# A nanobody on the helical face of a STAS domain

The surface this nanobody covers, on a STAS domain-containing protein from Streptomyces, consists of two helical stretches and the loops that follow them. Every statement about binding here is inferred from computed structures, with nothing measured.

Target sequence: MALPSPLNLITVNSRRSGDRMVVVLRGAIDYESEDVLRRSLVGALGRSLRGIDLDLREVTFWDCSSLNVLLAVRRTALQEGKTVTIRAASPVVERVCELTETLPLFAASAER

Starting nanobody: EVQLVESGGGLVQAGGSLRLSCVASGITISNHHLAWYRQPPGNERDWVATIYEDITDYADSVKGRFTVSRDNAKNTLYLQMNSLEPEDTATYYCWDSRKRIWGQGTLVTVSS

Numbering is sequential along each chain, not by an antibody scheme. Each step makes replacements in the working design, the best binder so far, and is compared with it.

## The binding loops around target Glu80

Q: Is serine 97 to arginine, with arginine 98 to serine, tolerated without loss of affinity?

A: No, predicted affinity falls sharply. In the binder's CDR3, Ser97 rests against target Glu80 and hydrogen-bonds to Lys82, while Arg98 leans on Gln79. The variant has no reliable pose, so the starting sequence remains the working design.

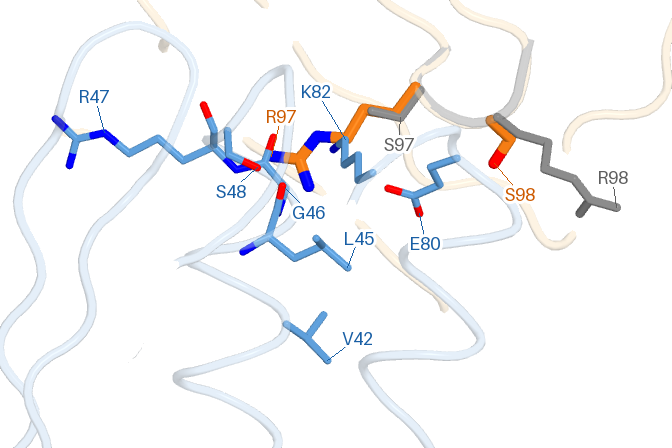
Serine 97 to arginine and arginine 98 to serine, overlaid on the earlier pose near target Glu80 and Lys82, with old side chains gray, new ones orange and target residues blue. Only one of the repeated predictions is pictured each time, with dashes for its possible hydrogen bonds; the description keeps to bonds found in a majority of the models.

Q: Does isoleucine 55 to valine, with serine 97 to arginine, help or harm binding?

A: It harms predicted binding greatly, leaving the pose uncertain. Valine shortens a CDR2 side chain that lies against target Arg39 and Val42. Arg97 recurs, and may crowd serine's niche or repel target Lys82.

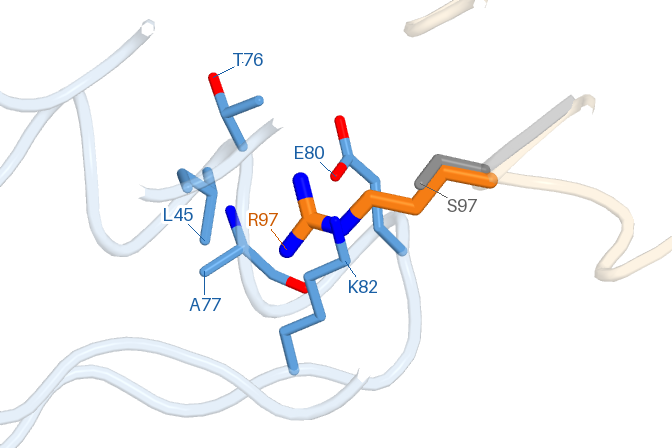
Serine 97 to arginine, overlaid on the earlier pose near target Glu80 and Lys82.

Q: Would a variant with histidine 33 to arginine and arginine 100 to glutamine beat the working design?

A: Probably not; it is predicted to fall far short. His33, in CDR1, nestles among target Val42, Leu45, Gly46 and Glu80, hydrogen-bonding to the last. Binder Arg100 hydrogen-bonds to the backbone of target Leu49 and Glu80. Glutamine would remove a like-charge pairing with target Arg50, yet no dependable pose emerges.

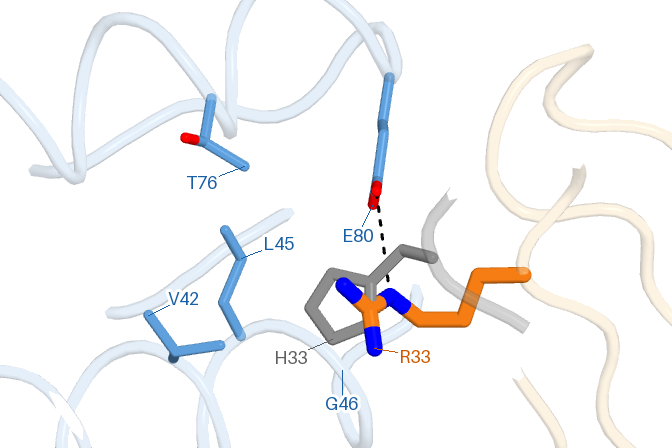
Histidine 33 to arginine near target Val42, Leu45 and Glu80.

Q: Is serine 97 to glycine, with arginine 98 to serine, affinity-enhancing, affinity-reducing or neutral?

A: Strongly affinity-reducing, by prediction, with no settled pose. Glycine lacks the hydroxyl that reaches target Lys82, and serine has less reach toward Gln79. Bulk cannot explain this loss, since both residues shrink.

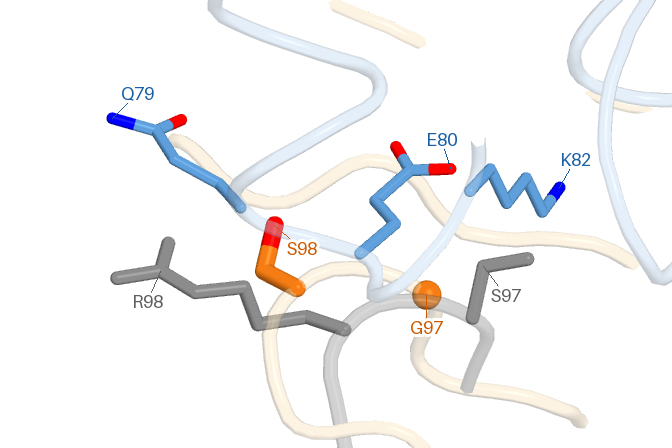
Serine 97 to glycine and arginine 98 to serine beside target Gln79, Glu80 and Lys82.

Q: With histidine 33 to arginine and aspartate 54 to tryptophan, can the binder out-bind the working design?

A: No, it falls far short in the prediction and cannot be placed reliably. Tryptophan cannot make Asp54's salt bridge to target Arg39, and a long arginine may fit poorly where the compact His33 ring sits.

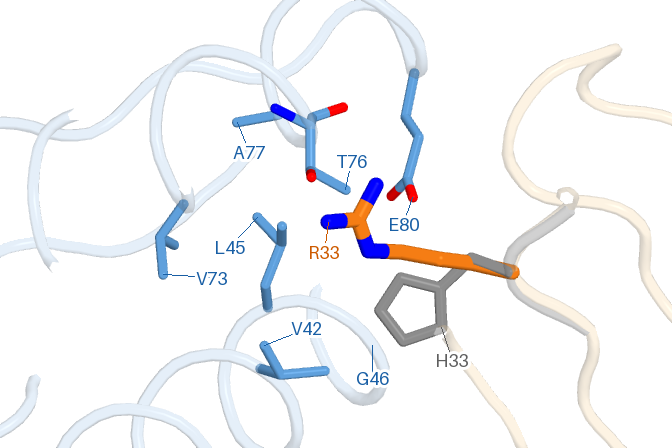
Histidine 33 to arginine, overlaid on the earlier pose near target Val42, Leu45 and Glu80.

Q: What do tyrosine 52 to threonine and serine 97 to tyrosine do to complex formation?

A: It is predicted to be heavily disfavoured, with no clear pose. Tyr52, in CDR2, covers target Val42 and hydrogen-bonds to Thr76, a span threonine probably cannot match. Meanwhile, a large ring replaces the small serine beside target Glu80.

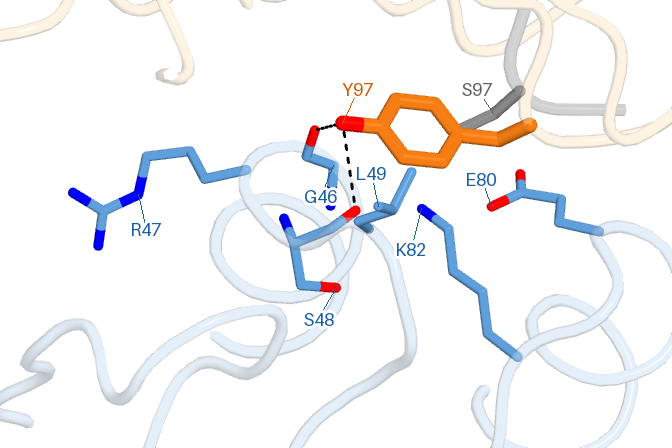
Serine 97 to tyrosine near target Leu49, Glu80 and Lys82.

Q: Are histidine 33 to lysine and isoleucine 55 to valine tolerated together?

A: No, much predicted affinity is lost, along with a trustworthy pose. Lysine could pair with target Glu80 but lacks histidine's flat packing face, and valine offers target Val42 less surface. The working design is still the starting one.

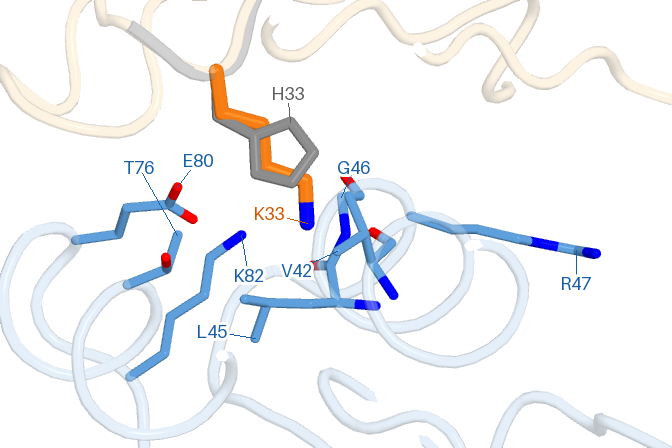
Histidine 33 to lysine, overlaid on the earlier pose near target Val42, Leu45 and Glu80.

## CDR2 and CDR3 across the two helices

Q: Does isoleucine 55 to glutamine help or harm binding?

A: It helps predicted binding. Gln55 keeps isoleucine's contacts with target Arg39 and Val42, and its amide adds a hydrogen bond to the Arg39 backbone, a likely source of the gain. Binder Trp102 also settles against target Leu49. This becomes the working design.

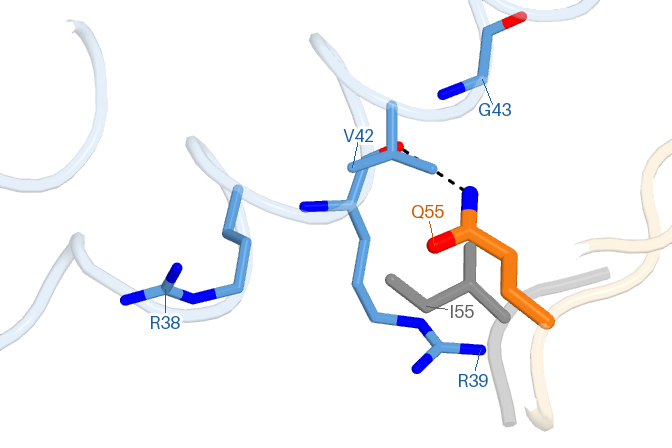
Isoleucine 55 to glutamine beside target Arg39 and Val42.

Q: Would arginine 98 to serine, alone, beat the working design?

A: Probably not; it is predicted to fall short. Arg98 lies against target Gln79, whereas serine only grazes Gln79 and Glu80. Binder Ser97 trades packing on Glu80 for a hydrogen bond, and Trp102 leaves target Leu49. Lost packing plausibly explains the decline, and Arg98 stays.

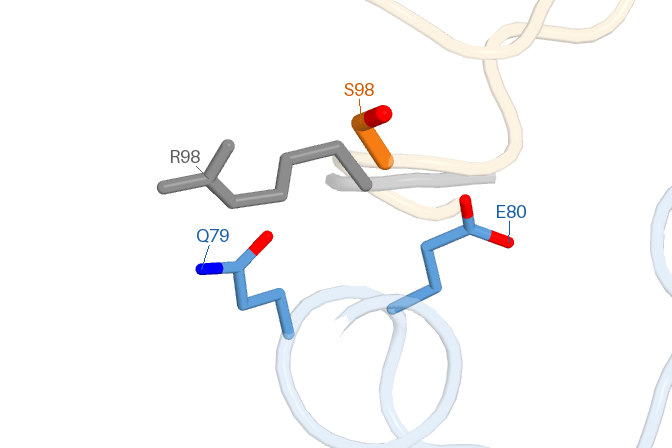
Arginine 98 to serine beside target Gln79 and Glu80.

Q: How would you classify tyrosine 52 to proline with aspartate 57 to proline?

A: Strongly affinity-reducing in the model, with no reliable pose. Tyr52's ring against target Val42 and Thr76 is removed, while Asp57 now only brushes target Gly43. Two prolines could also distort CDR2.

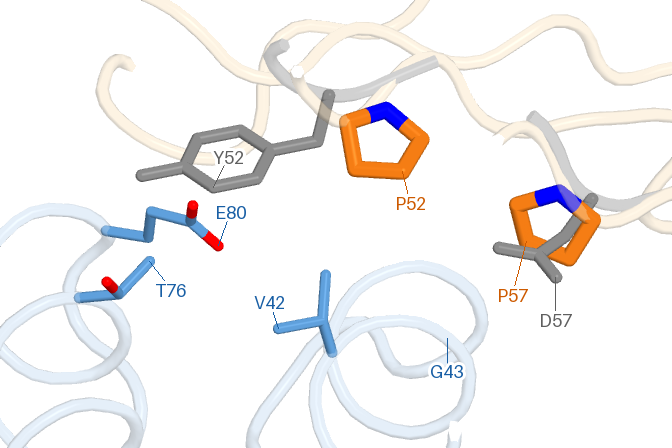
Tyrosine 52 to proline and aspartate 57 to proline, overlaid on the earlier pose near target Val42, Gly43 and Thr76.

Q: Can a variant with threonine 50 to serine and serine 97 to lysine out-bind the working design?

A: No, it is predicted to fall far behind, its placement uncertain. Thr50 sits against target Gly46 and loses a methyl group. Lysine, like arginine, brings length and positive charge beside target Lys82.

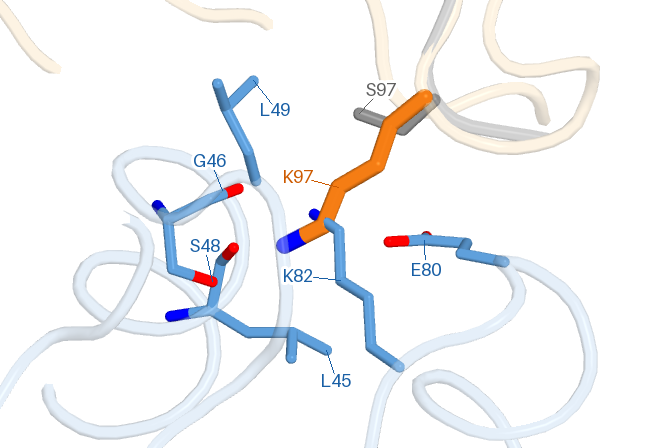
Serine 97 to lysine, overlaid on the earlier pose near target Glu80 and Lys82.

## CDR1 and CDR3 from target Leu49 to Glu80

Q: What do histidine 32 to tyrosine and arginine 98 to serine do to complex formation?

A: It is predicted to be favoured. His32 has no steady contact, but Tyr32 lies across target Thr76, Gln79 and Glu80, while Ser98 again only grazes the last two. Binder His33 gains a hydrogen bond to the target Val42 backbone and another from its own backbone to Glu80, and Tyr52 regains its bond to Thr76.

Since Ser98 alone is unfavourable, the tyrosine probably drives the gain. Both replacements join Gln55 in the working design.

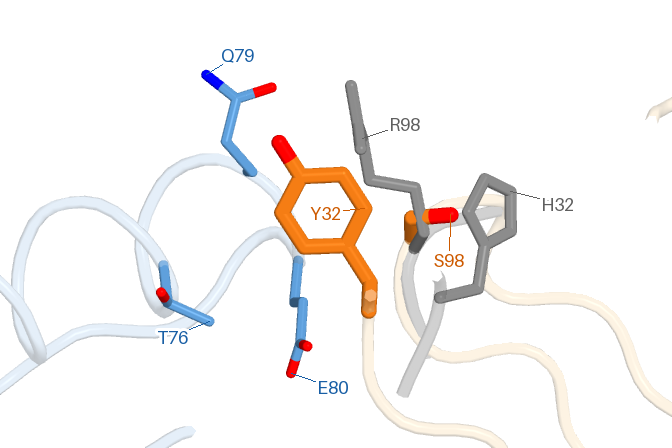
Histidine 32 to tyrosine and arginine 98 to serine beside target Thr76, Gln79 and Glu80.

Q: Are tryptophan 95 to glycine and serine 97 to glycine tolerated?

A: No, predicted affinity drops steeply and no pose is dependable. The binder loses Trp95's hydrophobic cover over target Leu49 and Ser97's contact with Glu80. Two glycines may also loosen CDR3.

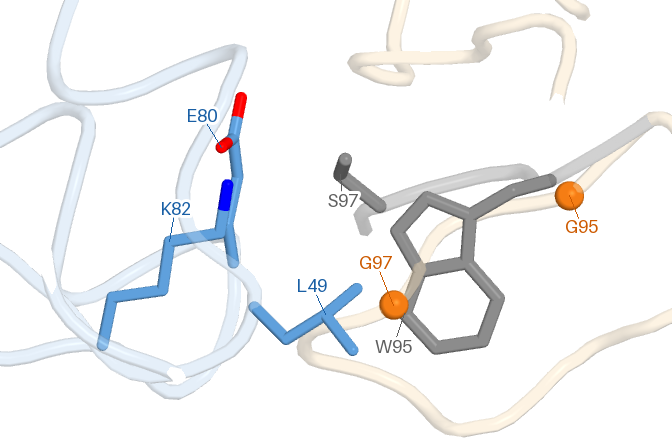
Tryptophan 95 to glycine and serine 97 to glycine, overlaid on the earlier pose near target Leu49 and Glu80.

Q: Does threonine 50 to asparagine, with arginine 100 to aspartate, help or harm?

A: It severely harms predicted binding, leaving no clear pose. Asparagine changes the shape facing target Gly46. Aspartate is short and cannot donate hydrogen bonds as Arg100 presumably does to the backbone of target Leu49 and Glu80.

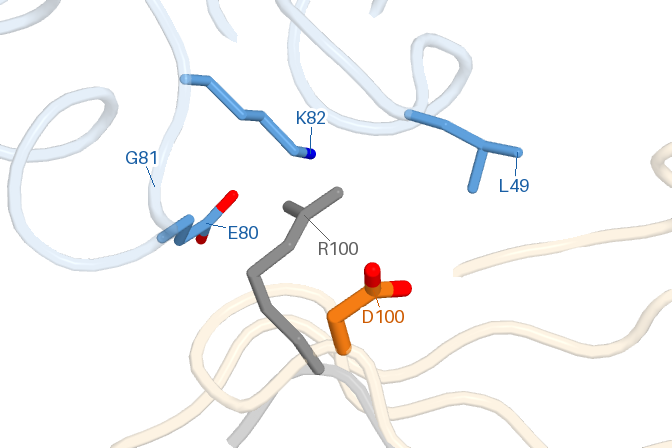
Arginine 100 to aspartate, overlaid on the earlier pose near target Leu49 and Glu80.

Q: Would a variant with histidine 33 to valine and arginine 100 to asparagine beat the working design?

A: Probably not; it is predicted to trail badly, without a settled pose. Valine cannot make His33's side-chain hydrogen bonds to the target. Asparagine, like glutamine and aspartate, may be too short to bridge target Leu49 and Glu80.

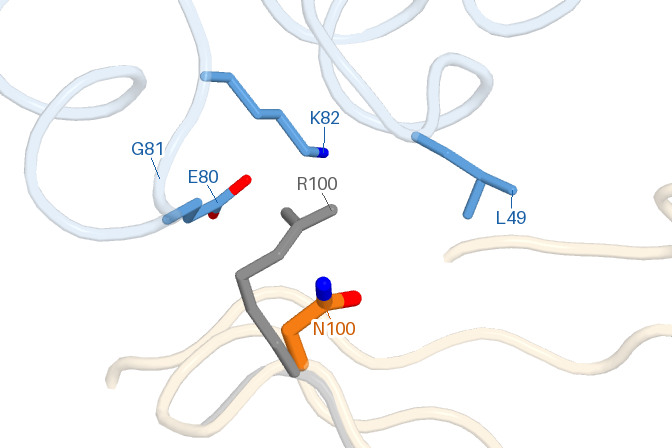
Arginine 100 to asparagine, overlaid on the earlier pose near target Leu49 and Glu80.

Q: How would you classify aspartate 54 to glycine with serine 97 to proline?

A: Strongly affinity-reducing by prediction, with an uncertain pose. Asp54 no longer has a steady target contact, so suspicion falls on proline constraining CDR3 beside target Glu80, although glycine could also unsettle CDR2.

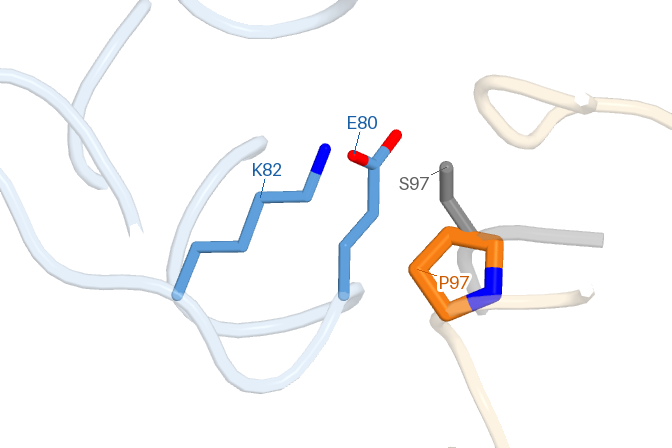
Serine 97 to proline beside target Glu80 and Lys82.

Q: Can tyrosine 32 to arginine make the binder out-bind the working design?

A: No, it falls far short in the prediction. Tyr32 covers target Thr76, Gln79 and Glu80, while arginine holds no steady contact despite the nearby negative charge. Binder His33 loses its hold on target Val42 and its backbone bond to Glu80. New hydrogen bonds from Ser97 to target Glu80 and Lys82 apparently cannot compensate, so Tyr32 stays.

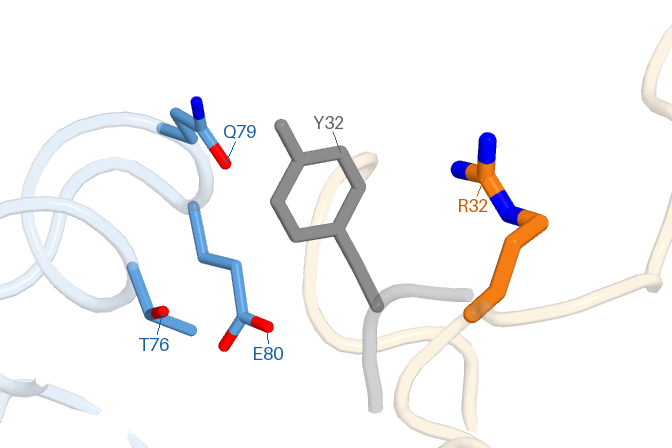
Tyrosine 32 to arginine beside target Thr76, Gln79 and Glu80.

## The whole interface

The best design carries histidine 32 to tyrosine, isoleucine 55 to glutamine and arginine 98 to serine. It is predicted to bind far better than the start, with a confidently modelled interface.

Final nanobody: EVQLVESGGGLVQAGGSLRLSCVASGITISNYHLAWYRQPPGNERDWVATIYEDQTDYADSVKGRFTVSRDNAKNTLYLQMNSLEPEDTATYYCWDSSKRIWGQGTLVTVSS

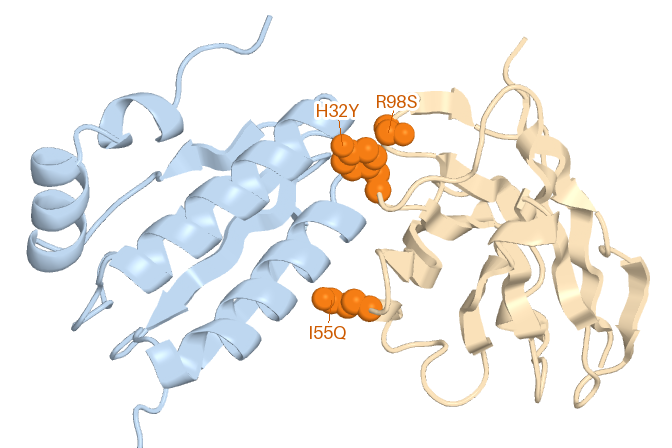
The final complex, with the target pale blue, the binder pale orange and changed side chains as orange spheres.

The predictions favour a tyrosine ring at binder position 32, over target Thr76, Gln79 and Glu80, and a glutamine at 55 that both packs and bonds to the target Arg39 backbone. Ser98 is accepted alongside Tyr32, with no demonstrated benefit of its own.

They also favour keeping compact, hydrogen-bonding His33 between target Val42 and Glu80, aromatic Tyr52 at Thr76, Thr50 against Gly46, small Ser97 beside Glu80, and long Arg100 reaching the target backbone. Binder Tyr37, Trp95 and Trp102 supply aromatic cover for target Leu49, and Trp47 rests on target Arg47. Support for these retained residues is weaker, because they are changed only in pairs or not at all.

Above all, the predictions discourage chasing target Glu80 with positive charge: every variant with arginine or lysine at binder position 32, 33 or 97 fares far worse. Those introducing glycine or proline, or shortening Arg100, do too. This surface appears to prefer close-fitting rings and well-placed hydrogen bonds.